Designing a minibinder against a Vibrio HPt domain-containing protein

Target, an HPt domain-containing protein from Vibrio: MADLQYFQPARVADMVGEENVGEMLSGYLTSLGESLSQLQLYWQEGDVQHVRMTSHRMKSSARFIGADELAEVLQKIETDSLNEANNICAQTTQLSVVEQWCHELTREINHYLDSAS

Starting binder: MSEKEEKKLKAERIMEYLKKNEDFRDLLEDENMKRLLESMVYFAIDRFDSPEEIIEYFEKIVKK

Backbone model:
């Protein structure tokens, strides 16, 4: 019975108090959805610099809610984007990993919010 | 000045300090994350002993 840990509500609670965790997670979901849309657009355009910048910001915000696995996937994209020889936008494999992680994280956060209400 | 107004002013000062850190400046270019982070700092005032402790904690989290 292995449990996947998608985020850490305790990290959020340490910063804002248990009673405010739901509000913070709801705000994060809005930002995550918009950021993913931006990342997808930049990827489609082959705009490696904005892919790097968007991945960096998404990584930072993921750490604030304890989504450290998503942060690591984004870190690899950020690092790979620094080397033009990688041409990371030529393939969608890494983007698909981020997309799946974001969808699963969103589902788990919503489940948490529904259970806490 | 009310307690809520004092807390908001303190949060604004903390946010001004955090903006000096490059990782926070990049994060705050996203308006949704800016509002979220401002709220987190505001609530953190009641949970930490000083602005310096909040700054150190938040910088540790974002550093990577």
């Amino acid at each position: 019975m292995a449990d996947l840990q998608y985020f850490q509500p305790a990290r959020v609670a340490d910063m804002v108090g248990e009673e405010n965790v739901g509000e913070m997670l709801s705000g994060y979901l809005t930002s995550l959805g918009e950021s993913l849309s931006q990342l997808q657009l930049y990827w489609q355009e082959g705009d490696v610099q904005h892919v790097r910048m968007t991945s960096h910001r998404m990584k930072s915000s993921a750490r604030f809610i304890g989504a450290d696995e998503l942060a690591e996937v984004l870190q690899k994209i950020e690092t790979d984007s620094l080397n033009e020889a990688n041409n990371i936008c030529a393939q969608t494999t890494q983007l698909s990993v981020v997309e799946q992680w974001c969808h699963e994280l969103t589902r788990e956060i919503n489940h948490y919010l529904d259970s806490a209400s | 000045m009310s307690e809520k107004e004092e807390k908001k002013l303190k949060a604004e000062r903390i946010m001004e300090y955090l903006k000096k850190n490059e990782d926070f400046r990049d994060l705050l270019e996203d308006e949704n994350m800016k509002r979220l982070l401002e709220s987190m700092v505001y609530f953190a005032i009641d949970r930490f002993d000083s602005p310096e402790e909040i700054i150190e904690y938040f910088e540790k989290i974002v550093k990577k």

All structures and outcomes here come from computed predictions, not from measurements.

1. Problem: What happens to binding of the target when the binder carries L27→D/L36→F? Solution: Predicted binding improves, and this variant becomes the template, the design on which further substitutions are made. In helix 2, L27 lay against target S60 and S61, whereas D27 hydrogen-bonds to target H56 and S60. In helix 3, F36 keeps target M24 and Y28, leaves G27 and reaches S61 and F64. Binder D30 also gains a salt bridge to target R57. Either substitution could supply the benefit.

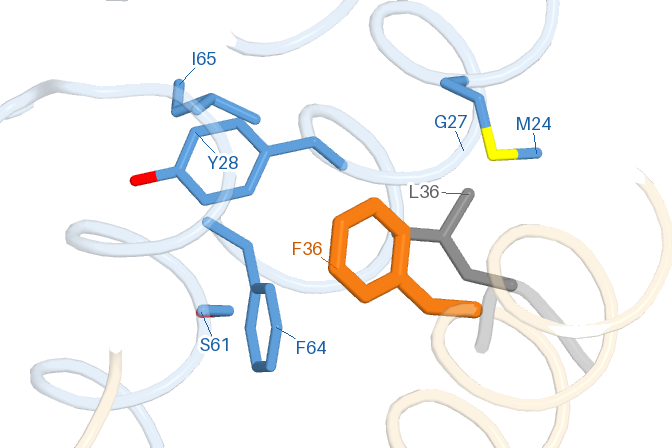
L36→F, with the old side chain gray, the new one orange and target residues, including M24, Y28, S61 and F64, blue. The close-ups each come from a single predicted structure, whose polar contacts are dashed; the text follows the consensus of the predictions, so the two can differ.

2. Problem: Would you expect F43→Y/F58→N to help this binder engage the target? Solution: No, it is predicted to hinder engagement severely, so the template stays. F43 in helix 3 covers target V16, N20, E23 and M24, while F58 in helix 4 rests on target M15 and F64. The variant cannot be placed reliably, but small, polar asparagine is probably a poor match for that nonpolar pair.

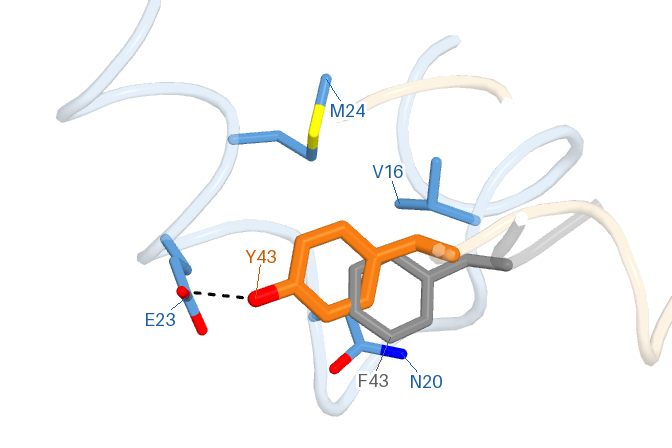
F43→Y beside target V16, N20, E23 and M24.

3. Problem: Briefly, L37→F/M40→L/I61→P and binding? Solution: Greatly impaired in the prediction, and nothing is kept. In helix 3, F37 still meets target F64, but L40 loses methionine's reach to target M15 and V16. In helix 4, P61 gives up isoleucine's contacts with target M15, R63 and F64. Proline may also distort the helix.

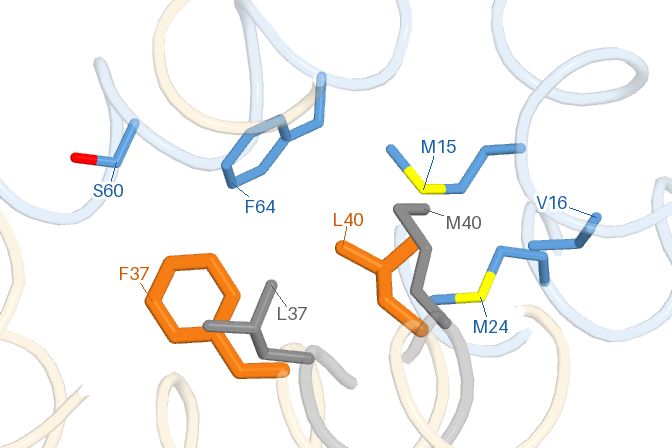
M40→L and L37→F with target M15, V16, M24 and F64.

4. Problem: What happens to binding with F24→L/L37→D/K64→F? Solution: Predicted binding deteriorates sharply, leaving the template unchanged. Binder F24, in a loop, and L37 both lean on target F64, while the binder's terminal K64 only grazes target R63. No dependable bound arrangement emerges for the variant. Burying aspartate's charge beside an aromatic ring is a plausible cause.

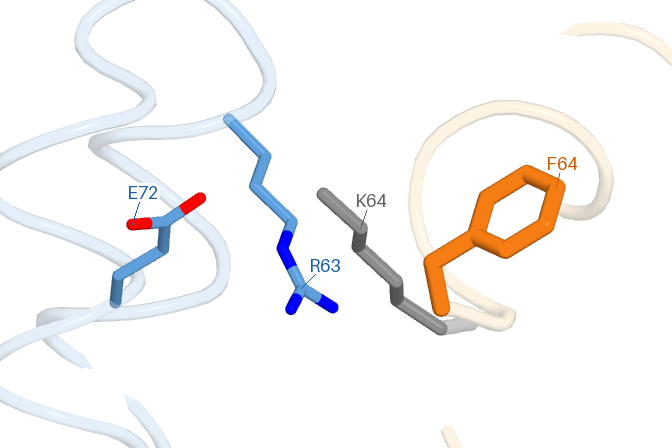
K64→F near target R63 and E72.

5. Problem: Would you expect D27→L/D30→E to help engagement? Solution: No, modelled engagement is much poorer, and both aspartates stay. L27 touches target R57 and S60 but cannot make aspartate's hydrogen bonds. At loop position 30, the longer glutamate loses the salt bridge to target R57 and sits near target E34, where like charges probably repel.

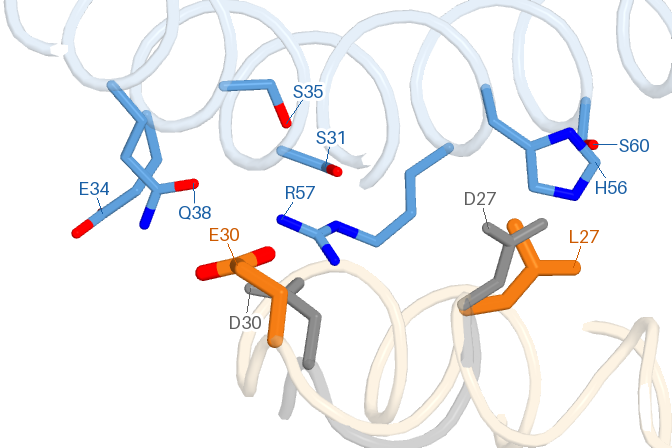
D27→L/D30→E among target E34, H56, R57 and S60.

6. Problem: Briefly, M40→Q/F43→K and binding? Solution: Severely impaired, by prediction, so the pair is dropped. In the template, M40 nestles against target M15, V16, M24 and F64, with binder F43 sharing V16 and M24. The variant's placement is uncertain, but an amide and a charged amine presumably cover this greasy surface badly.

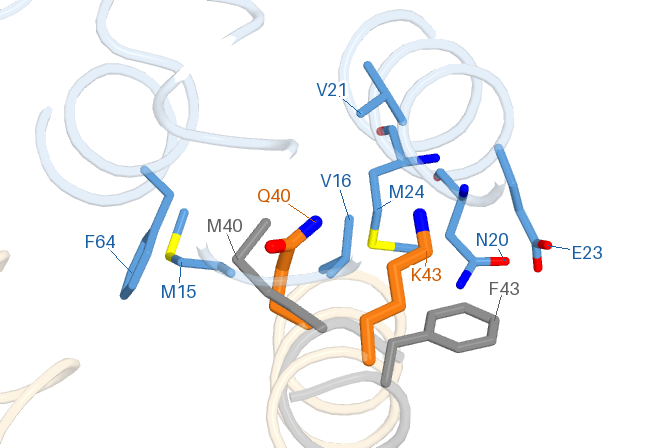
M40→Q/F43→K, with the variant laid onto the template's pose, near target M15, V16, M24 and F64.

7. Problem: What happens when the binder carries M33→F/F43→L/K64→Q? Solution: Computed binding improves, and this becomes the template. F33 in helix 3 retains target R57 and S60 but not S61. L43 covers the same residues as phenylalanine did, and Q64 settles against target R63, adding a hydrogen bond through its own backbone. Binder N32 shifts its hydrogen bonding from target E34 to S31 and S35. No substitution can be credited alone.

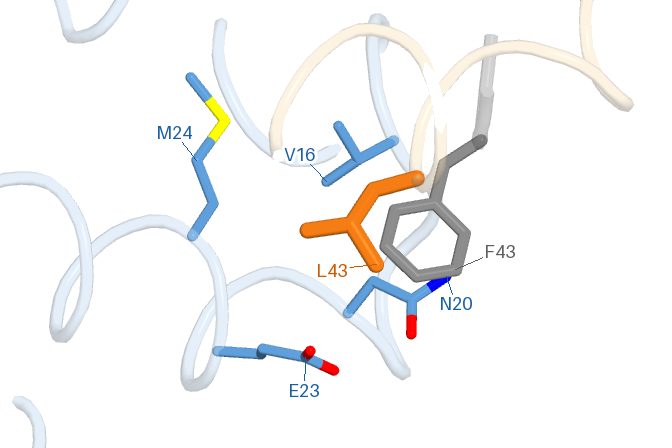
F43→L against target V16, N20, E23 and M24.

8. Problem: Would you expect K4→E/A44→S/R47→K to help? Solution: No, predicted engagement seems unaffected, and the template stands. Position 4 in helix 1 has no lasting target contact either way. In helix 3, S44 replaces alanine's packing against target M15 with a hydrogen bond to its backbone. K47 stays against target V16 and G17 and adds M15, but loses arginine's bond to the D14 backbone. These changes may cancel.

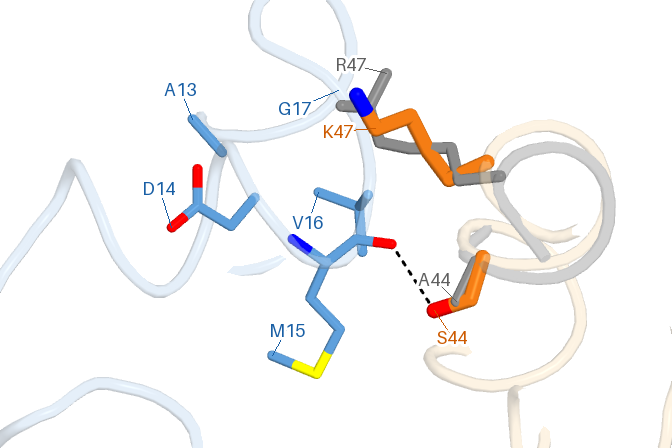
R47→K and A44→S along target A13 to G17.

9. Problem: Briefly, N32→M/M40→Y/L43→D and binding? Solution: Much weaker in the model, so none carries forward. In helix 3, M32 forfeits asparagine's hydrogen bonds to target S31 and S35. D43 loses target M24 and brings a negative charge close to target E23. Y40 keeps methionine's contacts and bonds to the backbone of target F64, but any benefit appears outweighed.

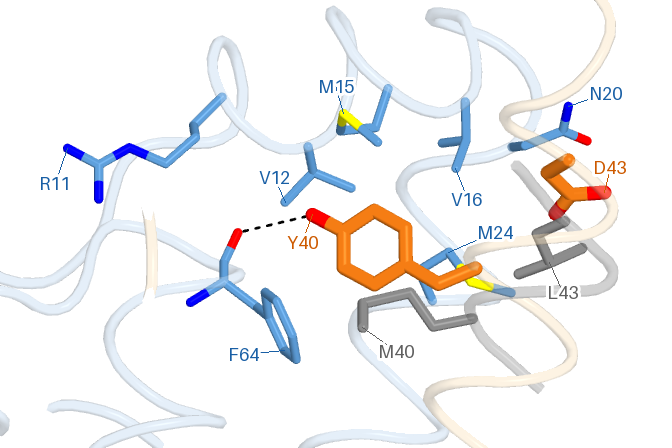
M40→Y and L43→D with target M15, V16, N20, M24 and F64.

10. Problem: What happens to binding with F33→H/L43→M? Solution: It is expected to deteriorate, and the template is retained. H33 stays on target R57 and trades contact with S60 for a hydrogen bond to S35, while binder D27 switches its bond from target H56 to S60. M43 touches the same residues as leucine. The contacts do not clearly explain the decline.

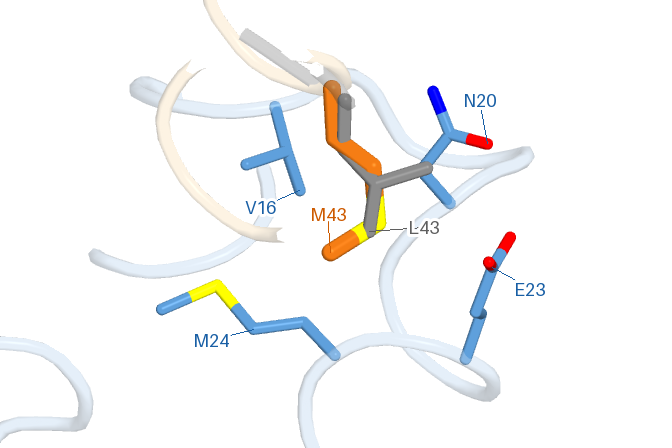
L43→M beside target V16, N20, E23 and M24.

11. Problem: Would you expect M40→F/V62→E to help the binder engage? Solution: No, a large loss is predicted, and both are discarded. F40 picks up target V16 but loses target F64. In helix 4, V62 lay against target S60 and F64, whereas E62 hydrogen-bonds to S60 and leaves the ring. Binder F24 also loses target F64, suggesting that uncovering it is costly, even though binder F36 now reaches it.

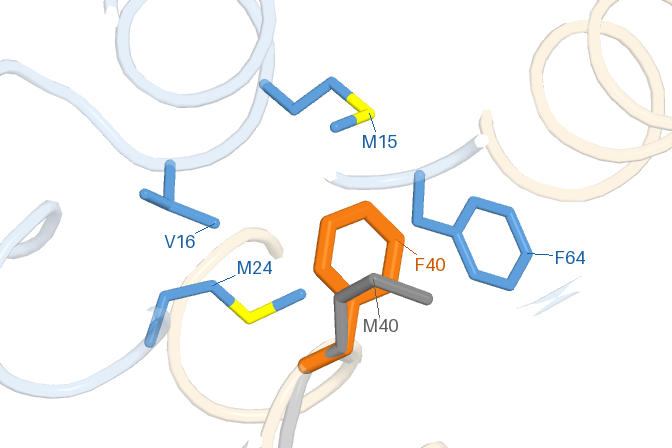
M40→F with target M15, V16, M24 and F64.

12. Problem: Briefly, F33→L/L43→Y/Q64→N and binding? Solution: Predicted to suffer badly, so the template holds. L33 keeps target R57 and exchanges S60 for S61. Y43 adds a hydrogen bond to target E23, and N64 bonds to target K59 and R63. Meanwhile, binder D27 loses its bond to target H56, and binder N32 leaves target S31. Those losses may matter, but the contacts hardly explain so large a drop.

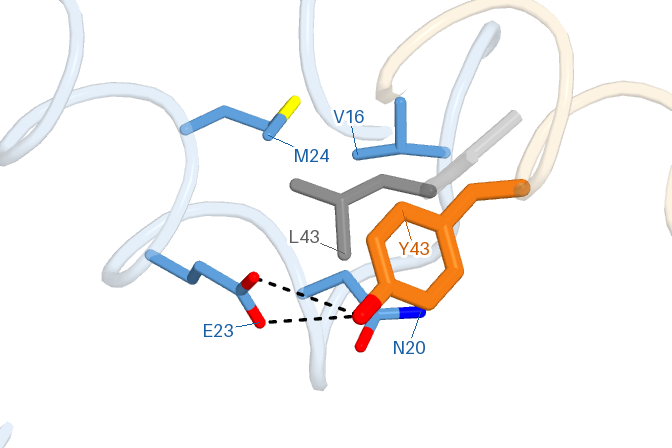
L43→Y near target V16, N20, E23 and M24.

13. Problem: What happens when the binder carries F24→Y/D27→Q/M40→Y? Solution: Modelled binding deteriorates steeply, and the variant is set aside. Y24 no longer rests on target F64. Q27 hydrogen-bonds to target S60 instead of H56 and removes a negative charge beside target R57. Y40 keeps methionine's partners and adds target V16, though its bulk may fit poorly.

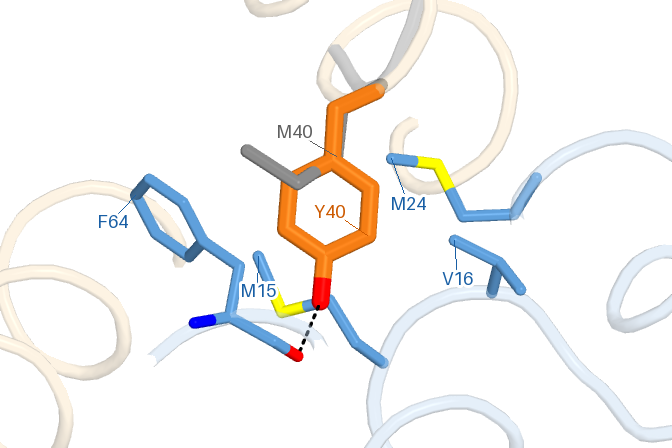
M40→Y among target M15, V16, M24 and F64.

14. Problem: Would you expect N32→E/F36→L to help engagement? Solution: No, computed engagement stays about level, and the template remains. E32 gives up hydrogen bonds to target S31 and S35 and sits near the like-charged target E34. L36 keeps target G27 and Y28 but loses S31 and S61. New hydrogen bonds may compensate, from binder D27 to target R57 and S60 and from binder D30 to target Q38.

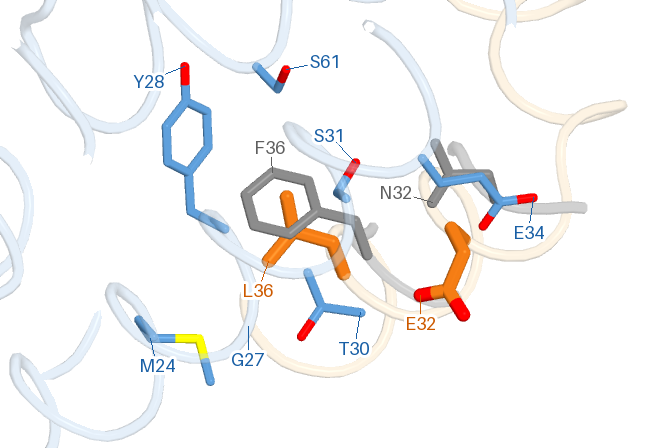
F36→L and N32→E with target G27, Y28, S31, E34 and S61.

15. Problem: Briefly, D23→S/S39→L/M40→I and binding? Solution: Improved in the prediction, and all three enter the template. Loop position 23 makes no persistent target contact before or after. In helix 3, L39 reaches target E23, where serine had no regular partner. I40 preserves methionine's contacts with target M15, M24 and F64. Added packing, or leucine's greater preference for helices, may contribute, but neither is isolated.

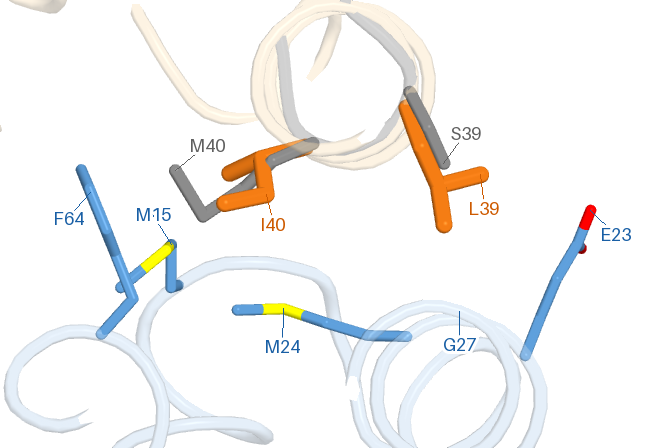
M40→I and S39→L with target M15, E23, M24 and F64.

16. Problem: What happens to binding with D27→R/L39→E? Solution: Predicted binding deteriorates, so neither is adopted. R27 keeps a hydrogen bond to target H56 and adds S60, but it puts a positive charge beside target R57, which loses its salt bridge with binder D30. E39 replaces leucine's packing with a negative charge near target E23. Repulsion at either site could be responsible.

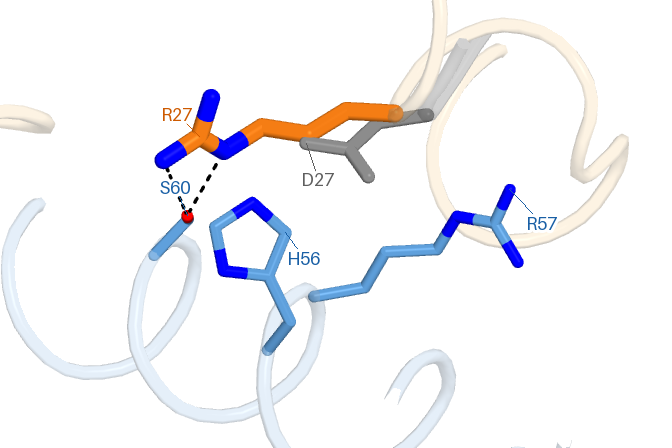
D27→R beside target H56, R57 and S60.

17. Problem: Would you expect L43→Q/V62→W/Q64→D to help? Solution: No, the model has it hindering engagement greatly, and the template is unchanged. Q43 hydrogen-bonds to target N20 and E23 but loses leucine's contact with M24. W62 still touches target S60 and F64, while D64 lets go of target R63 despite their opposite charges. Binder F58 also loses target M15. The new polar bonds seem not to repay the lost packing.

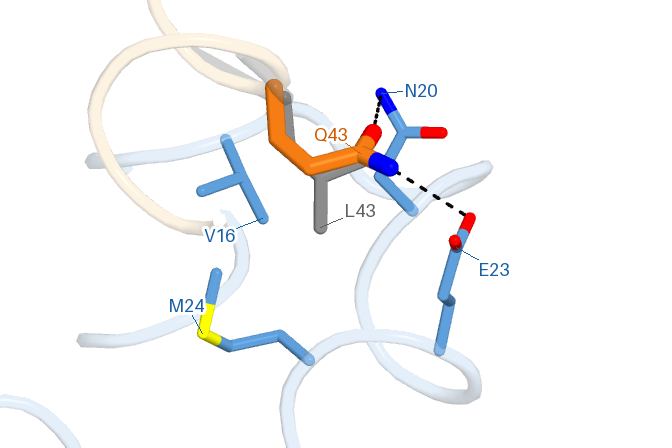
L43→Q against target V16, N20, E23 and M24.

18. Problem: Briefly, R35→K/L43→F/Y57→F and binding? Solution: Predicted to weaken, so the template stays. In helix 3, K35 fails to keep arginine's salt bridge with target E34. F43 misses target M24, which leucine reached, while F57 in helix 4 meets target M15 as tyrosine did. The losses at binder positions 35 and 43 are the likelier causes.

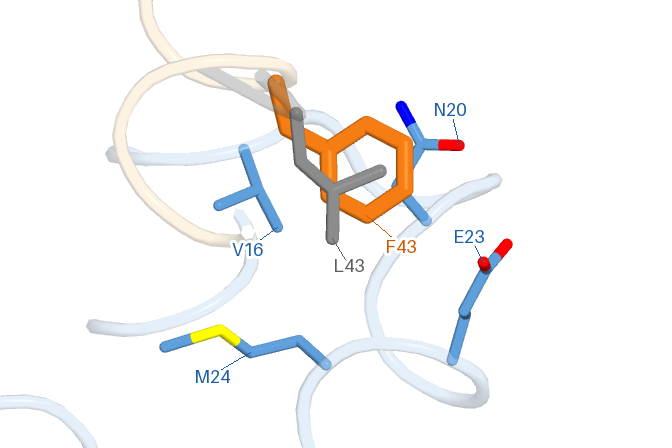
L43→F with target V16, N20, E23 and M24.

The best design overall is variant 15, carrying D23→S/L27→D/M33→F/L36→F/S39→L/M40→I/F43→L/K64→Q. It is predicted to bind far better than the starting binder, and its interface is modelled with confidence.

Final binder: MSEKEEKKLKAERIMEYLKKNESFRDDLEDENFKRFLELIVYLAIDRFDSPEEIIEYFEKIVKQ

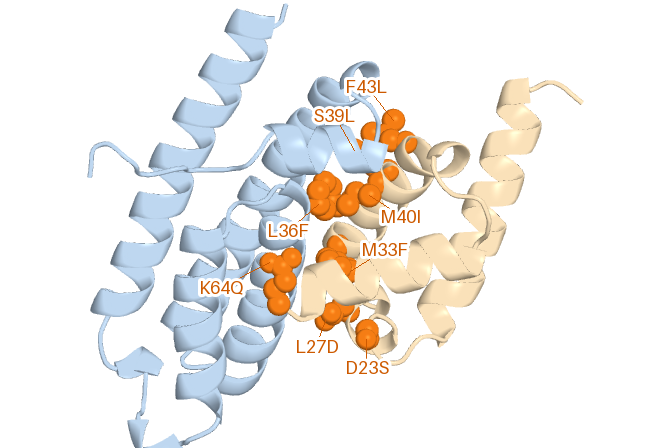
The whole final complex, with the target pale blue, the binder pale orange and side chains that differ from the start as orange spheres.

The predictions favor a nonpolar cover over target M15, V16, M24 and F64, supplied by binder F36, L37, I40, L43 and A44 in helix 3 and Y57, F58, I61 and V62 in helix 4. Medium-sized side chains fare best at the center of this face: isoleucine or methionine at 40 and leucine at 43. Position 36 seems to accept leucine as well as phenylalanine.

Around that patch, they favor aspartates at binder 27 and 30 facing target H56 and R57, phenylalanine at 33 against target R57, and arginine at 35 opposite target E34. Leucine at binder 39 beside target E23 and glutamine at 64 beside target R63 complete the edges.

They disfavor charged or polar replacements in the nonpolar face, aromatic rings at binder 40, proline in helix 4, acids near target E23 and positive charge near target R57. Extra hydrogen bonds seldom appear to make up for lost packing. Because every variant combines substitutions, these preferences for individual positions remain inferences.